Engineer: The target is an outer membrane protein with a beta-barrel domain from Acidipila rosea, possibly just one domain of it. The site is a largely hydrophobic helical stretch near its N-terminus, plus nearby loop and strand residues.

Target sequence: MFDNTFLKRLSYFLLLLPFALTTMNASAAQPTSSAPANRWLFDVGAGGAIPAGGTSSYVHPGFNITAGGGYRLSGSLSVWLDVGLAINGMTQIVLQREQQPLGHFFFPTFAVDPTYSFAPHGRWRSYVSGGAGMSVKEVAFSQPSSPYHYTFGDHALVQASKSSLQPMVDFGGGIGYHLHSQGRTSMFLESRYMRLFTPAGQFPGFEVSGTNLIPLTLGVRW

Starting 91-residue minibinder: SELFELLIDLFFGDDDPDEVAPRVLSAAYKQAKKLGDPDGILRLAFFAYFFYFFSSDDDDIDDDDLREFFSDVFGDDFDFDAFKRLFRDDQ

Here is the predicted structure of the unmutated complex.
Amino acid sequence: MFDNTFLKRLSYFLLLLPFALTTMNASAAQPTSSAPANRWLFDVGAGGAIPAGGTSSYVHPGFNITAGGGYRLSGSLSVWLDVGLAINGMTQIVLQREQQPLGHFFFPTFAVDPTYSFAPHGRWRSYVSGGAGMSVKEVAFSQPSSPYHYTFGDHALVQASKSSLQPMVDFGGGIGYHLHSQGRTSMFLESRYMRLFTPAGQFPGFEVSGTNLIPLTLGVRW
Amino acid sequence: SELFELLIDLFFGDDDPDEVAPRVLSAAYKQAKKLGDPDGILRLAFFAYFFYFFSSDDDDIDDDDLREFFSDVFGDDFDFDAFKRLFRDDQ
Repeated sequence: MFDNTFLKRLSYFLLLLPFALTTMNASAAQPTSSAPANRWLFDVGAGGAIPAGGTSSYVHPGFNITAGGGYRLSGSLSVWLDVGLAINGMTQIVLQREQQPLGHFFFPTFAVDPTYSFAPHGRWRSYVSGGAGMSVKEVAFSQPSSPYHYTFGDHALVQASKSSLQPMVDFGGGIGYHLHSQGRTSMFLESRYMRLFTPAGQFPGFEVSGTNLIPLTLGVRW
Repeated sequence: SELFELLIDLFFGDDDPDEVAPRVLSAAYKQAKKLGDPDGILRLAFFAYFFYFFSSDDDDIDDDDLREFFSDVFGDDFDFDAFKRLFRDDQ
């Protein structure tokens, strides 16, 4: 039962953890009145995950969530640990080739992303980002049954899930808008290009090339 | 702390995550209020709004239903009207 319920628990946990860490960090930091300004950054977001290049032949557009923590090194430069989860459906080409009724790709990602912010006018800020990390690409086949959406074990013959640890790189950028001129909270809209490098022999029938995804993310940063 | 316990329950517990997540929001709000962090309260309000929006099947969010949700999660002392003014600058 690590299907929809597990993914929902993981998604809520990832999205809510930065809020909890922020309150715990503020409590721990209060005793030092002479400490420098808080350099810790956090964000959460959600949006779409759009396949690119050859990946669009076997991956449908999907959904993504992200969460991140960062450290401001200077006024313009920060380094982020970005965690994401993209969920994309399989195209008919893949389903027909594997003789399966339903299937999904899961792309949990973990990356270290240096980020450079430009000097914006007013409340608007633009930035570029890029880095490298790892993904655990998972291919899962499923078959819903009547009267249920899914019956666990319907895909025992298919090896219902298969995962591979894949190196990845990403780059992209976005625009942030500060909600208060005196506060730290901003909304952001971000697009990234992600390339996952699939090792040879990991997914028979899926090894044509690596995975290319374009997450488009709307979120909150502080 | 209550917040940390709820986070553990959210991921590792047996309770419905749709029921536990609002409780995490409520606990985080209480902590932000105790610390006197209005910026943190604003972040939580935006997250609660999007949480409700994506959990709703309705295309048009009724302000009365949203106010009730905010009252359930953050309590009656949350200034919902002040929050709504950030989205609407008309009448």

Analyst: Every structure here, and every verdict on binding, is computed rather than measured.

Engineer: The first trial mutates the binder from D to E at position 14, R to Y at 43 and F to E at 50. What happens?

Analyst: Predicted affinity is far lower, with no reliable placement on the target. Originally, D14 in the binder's first loop has a backbone hydrogen bond with target R9, while R43 in helix 3 hydrogen-bonds to target T185 and lies against V220 and W222. F50 has no stable contact. Losing the long, polar arginine may matter, but the mutations are inseparable here.

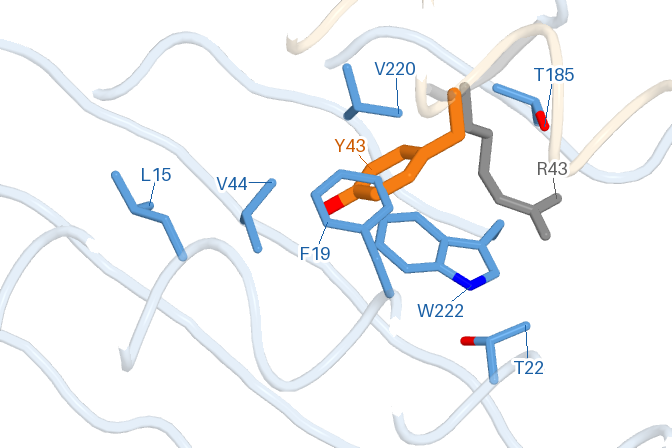
R to Y at position 43, overlaid on the earlier pose, with the old side chain gray, the new orange, and target residues including T185, V220 and W222 blue. Dashes in these pictures mark polar contacts in a single prediction; only those that persist from model to model count as bonds in the text.

Engineer: What about A to I at position 28 with Q to D at 91?

Analyst: This is a far better predicted binder and becomes the current lead. In helix 2, alanine only grazes target T23, whereas isoleucine reaches target F19 and A20. Filling that hydrophobic space is the likely explanation, since position 91 stays off the interface, though neither mutation appears alone.

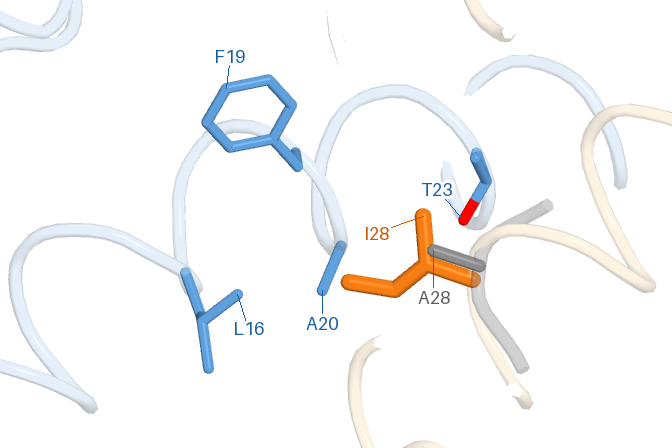
A to I at position 28, beside target F19, A20 and T23.

Engineer: And F to Y at position 51?

Analyst: It is predicted to improve binding, so it joins the current lead. Both rings rest against target Y12 from helix 3. The hydroxyl adds polarity, but no new contact explains the gain.

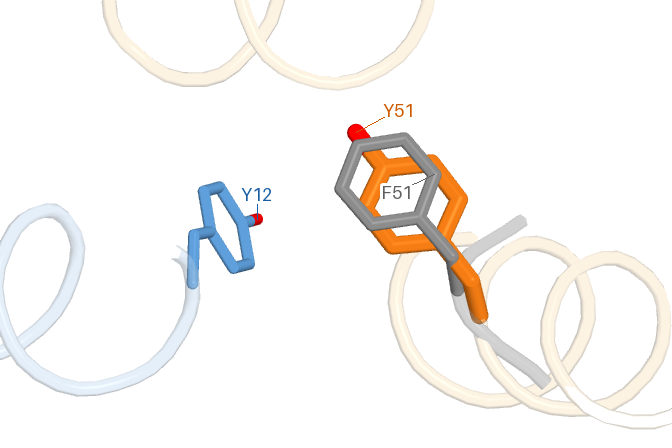
F to Y at position 51, beside target Y12.

Engineer: F to L at position 11?

Analyst: Predicted affinity is essentially unchanged, and the current lead stays. In helix 1, leucine keeps target L10 and F13 but gives up F6, suggesting that a smaller hydrophobic side chain suffices.

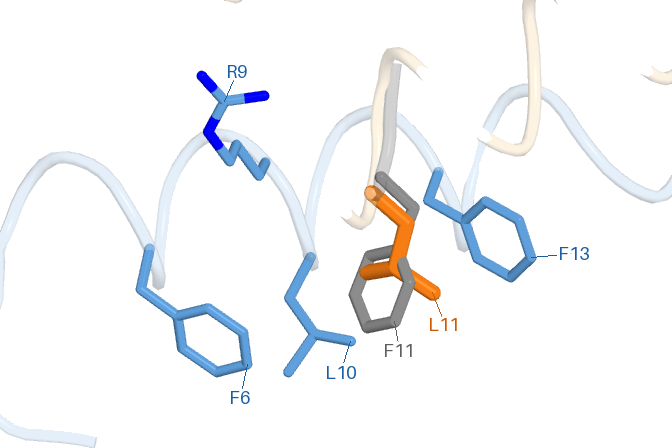
F to L at position 11, near target F6, L10 and F13.

Engineer: Take D to N at position 16, I to N at 28 and L to V at 44.

Analyst: That is a much poorer predicted binder, lacking a dependable pose. Binder D16 only brushes target R9, but I28 and L44 both meet target F19. Polar asparagine and shorter valine plausibly cover that ring less well.

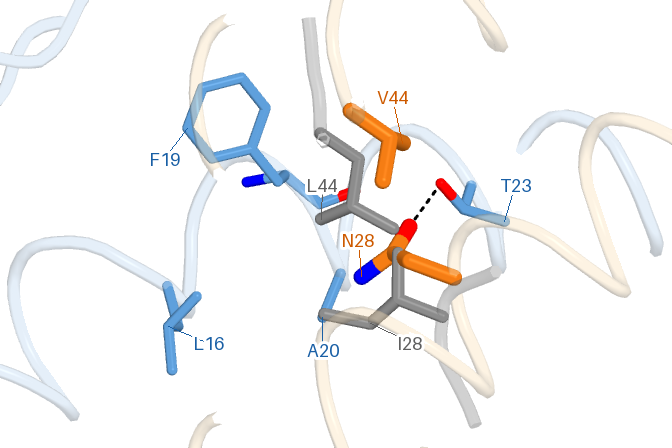
I to N at position 28 and L to V at 44, near target F19 and A20.

Engineer: How about D to E at position 18, D to P at 39 and R to A at 43?

Analyst: These are predicted to impair binding severely, leaving the pose uncertain. In the current lead, D18 forms a salt bridge with target K8 and a hydrogen bond with Y12. Binder D39 hydrogen-bonds to target R184's backbone and, like R43, to T185. Proline and alanine cannot make such side-chain bonds, and glutamate's extra length may disturb the salt bridge.

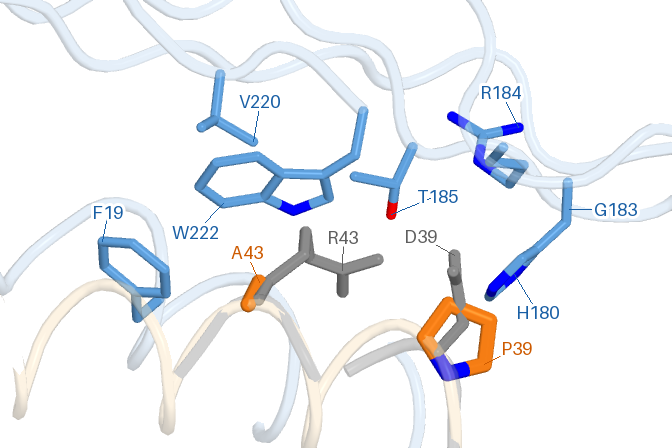
R to A at position 43 and D to P at 39, overlaid on the earlier pose near target R184, T185 and W222.

Engineer: D to L at position 14, A to E at 32 and L to P at 44?

Analyst: Predicted affinity is much lower, and no trustworthy complex emerges. Binder D14 and A32 make only glancing contact, with target R9 and T23 respectively. Proline could distort helix 3 where L44 meets target F19, while glutamate brings charge near a mostly nonpolar surface.

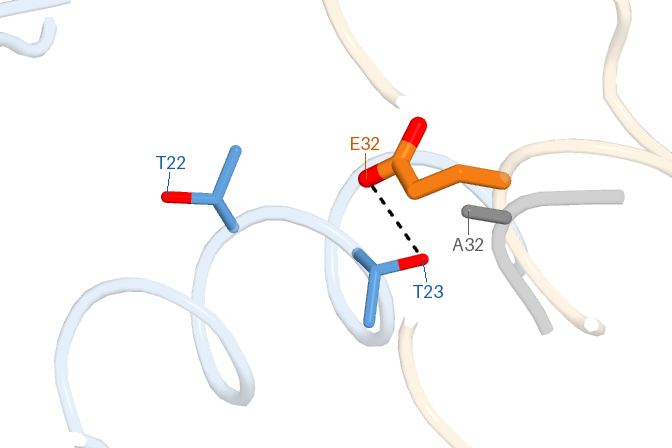
A to E at position 32, near target T22 and T23.

Engineer: What do L to F at position 3 and D to S at 14 do?

Analyst: They give a poorer predicted binder. In helix 1, phenylalanine keeps leucine's contacts with target A20 and M24 and adds T23, while serine stays marginal to R9. Binder L10 loses target F13 and binder L35 loses T23, so the ring may shift its neighbours.

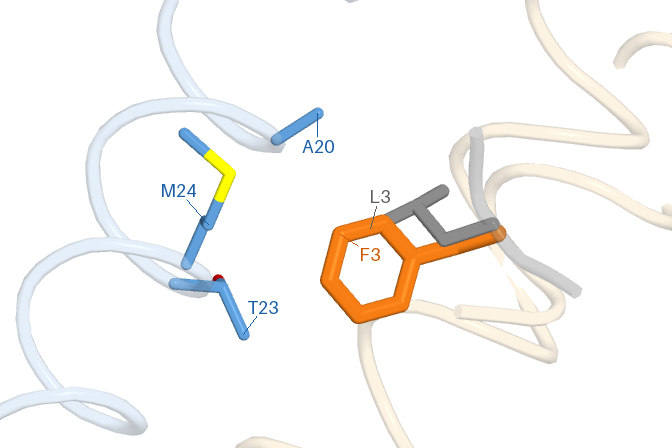
L to F at position 3, beside target A20, T23 and M24.

Engineer: And L to F at position 3 with F to M at 11?

Analyst: Predicted affinity is lower. Methionine retains target F6, L10 and F13 and adds R9, but binder F3 now trades target A20 and M24 for T23. As the shared mutation in both trials, the bulkier ring is the likelier cause.

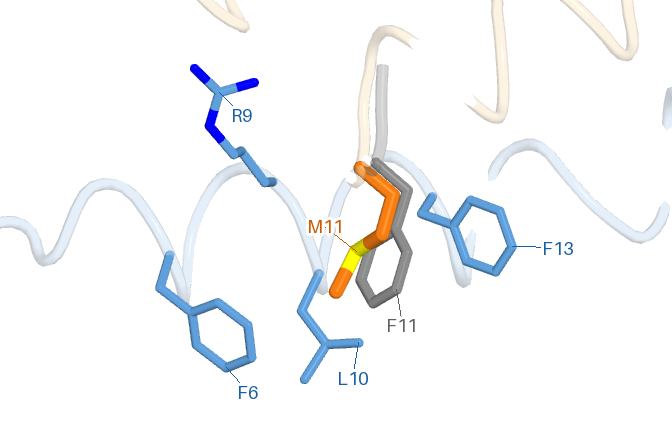
F to M at position 11, near target F6, R9, L10 and F13.

Engineer: L to V at position 7 and G to N at 13?

Analyst: The pair is predicted to impair binding greatly. Valine keeps target F13 but swaps A20 for L17. Asparagine retains the loop's backbone bond with target R9, yet binder L10 loses both its R9 bond and its F13 contact. Shorter reach or reduced loop flexibility could unsettle helix 1.

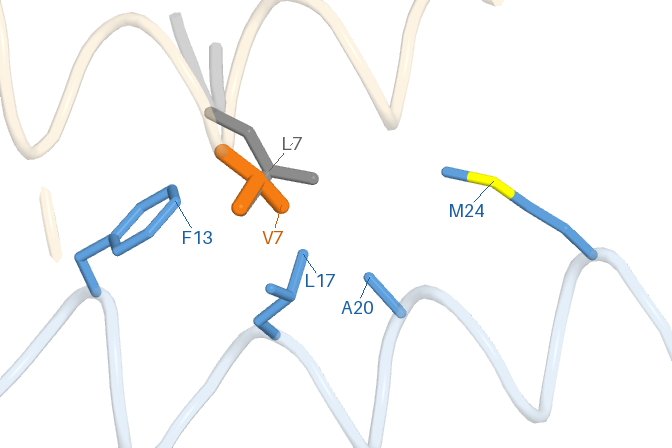
L to V at position 7, near target F13, L17 and A20.

Engineer: A to G at position 45?

Analyst: This alone makes a far poorer predicted binder. Neither residue has a stable target contact, but glycine tends to destabilize helices and may loosen helix 3. Consistent with a shift, binder Y51 loses target Y12, while binder F46 gains target L179 and M187.

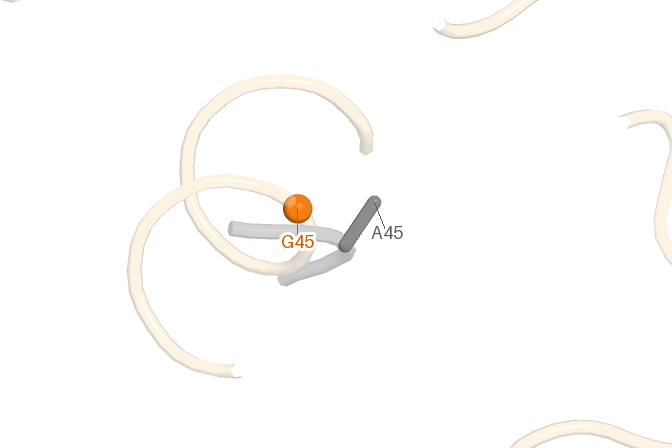
A to G at position 45, with no target residue close enough to draw.

Engineer: R to K at position 43 and Y to L at 51?

Analyst: Predicted affinity is far lower, without a credible pose. Lysine keeps the charge but lacks arginine's broad, hydrogen-bonding tip, which may suit target T185 and W222. Leucine also removes the ring facing target Y12, so either could be responsible.

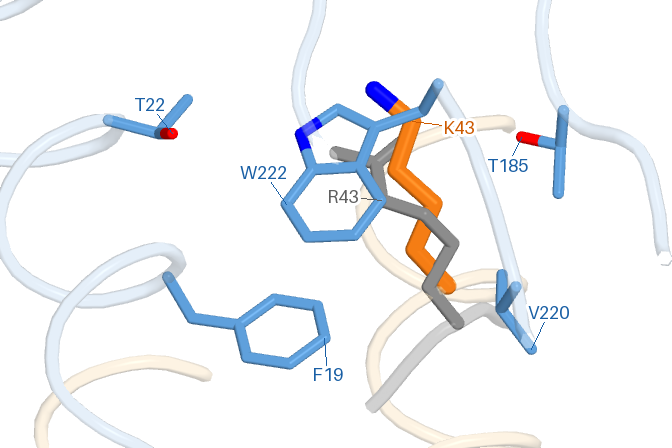
R to K at position 43, near target T185, V220 and W222.

Engineer: L to V at position 10, D to G at 15 and R to I at 43?

Analyst: They are predicted to impair binding heavily, and placement is unreliable. Binder L10 and D15 normally have backbone bonds with target R9, and L10 also nestles against target Y12 and F13. Valine reaches less far, glycine may slacken the loop, and isoleucine cannot reproduce R43's bond to target T185.

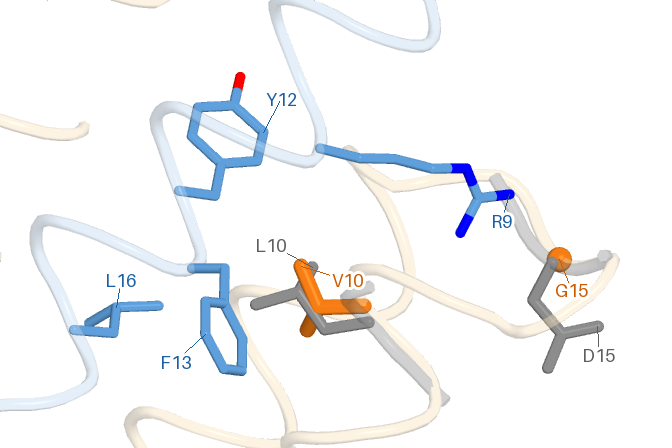
L to V at position 10 and D to G at 15, overlaid on the earlier pose near target R9, Y12 and F13.

Engineer: F to Y at position 4 with L to F at 7?

Analyst: The result is a poorer predicted binder. Either ring at 4 only skims target M24. Binder F7 adds target L16 and L17 to F13 and A20, but binder L10 loses F13. Extra bulk may displace useful packing.

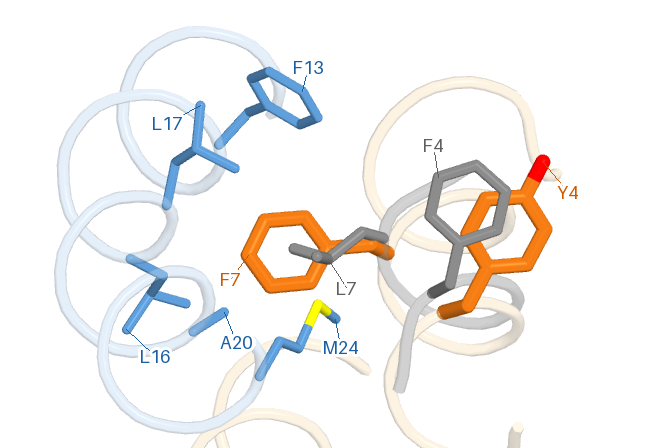
L to F at position 7 and F to Y at 4, near target F13, L16, L17, A20 and M24.

Engineer: F to A at position 4, F to L at 11 and F to I at 46?

Analyst: Predicted affinity is higher, and all three enter the current lead. Position 4 stays peripheral to target M24, and L11 again keeps target L10 and F13. In helix 3, isoleucine meets target M187 and V220 where phenylalanine has no stable contact. Binder L42 also gains target L179, and R43 gains F19. Since the mutation at 11 is neutral alone, a better hydrophobic fit at 46 is plausible, though unproven.

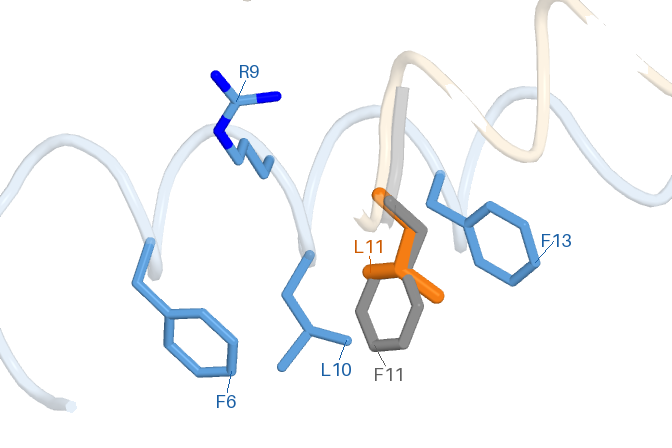
F to L at position 11, near target F6, R9, L10 and F13.

Engineer: Q to I at position 31 and D to E at 63?

Analyst: Predicted binding holds level, so neither is kept. In helix 2, isoleucine retains target T23 but loses glutamine's hydrogen bond to S27. Binder I28 gains T23, perhaps compensating. Position 63 stays off the interface.

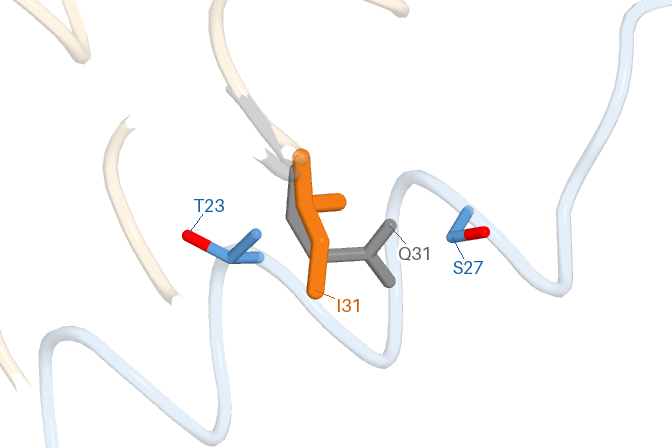
Q to I at position 31, beside target T23 and S27.

Engineer: F to A at position 47?

Analyst: That is predicted to impair binding. From helix 3, phenylalanine spans target L15, L16 and F19, while alanine reaches only F19, probably leaving a hydrophobic gap.

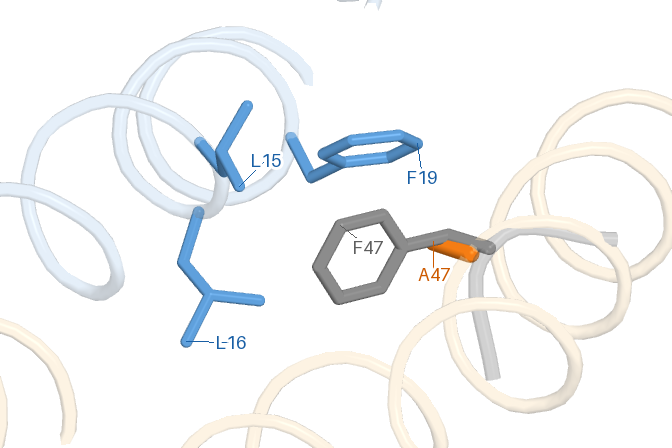
F to A at position 47, near target L15, L16 and F19.

Engineer: Which design comes out best overall?

Analyst: The current lead, carrying A4, L11, I28, I46, Y51 and D91, is a far better predicted binder than the start, with a confidently modelled interface.

Its sequence: SELAELLIDLLFGDDDPDEVAPRVLSAIYKQAKKLGDPDGILRLAIFAYFYYFFSSDDDDIDDDDLREFFSDVFGDDFDFDAFKRLFRDDD

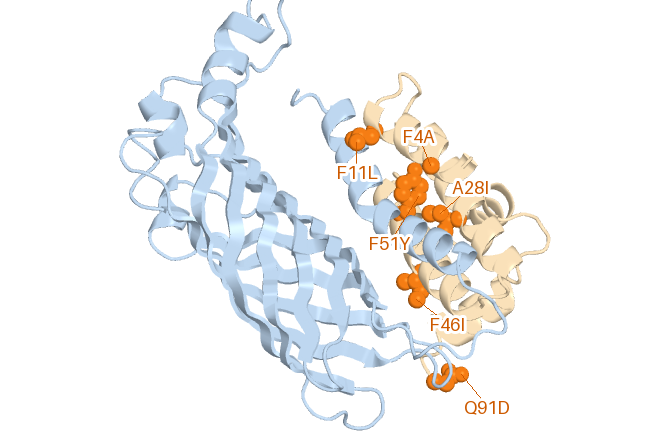
The final complex, with the target pale blue, the binder pale orange and side chains differing from the start as orange spheres.

Engineer: So what does this target want from a binder?

Analyst: The predictions favor hydrophobic coverage of its helix by the binder's leucines at 3, 7, 10 and 44, leucine or phenylalanine at 11, isoleucine at 28, phenylalanine at 47 and tyrosine at 51. Binder I46 extends this to target M187 and V220. Polar anchors flank the patch: binder D18 at target K8 and Y12, loop backbone bonds at target R9, and binder D39 and R43 at target T185.

They disfavor rings at 3 and 7, alanine at 47, glycine or proline within helix 3, and replacing R43. The evidence is clearest for positions 45, 47 and 51, because the other gains and losses come from combined mutations.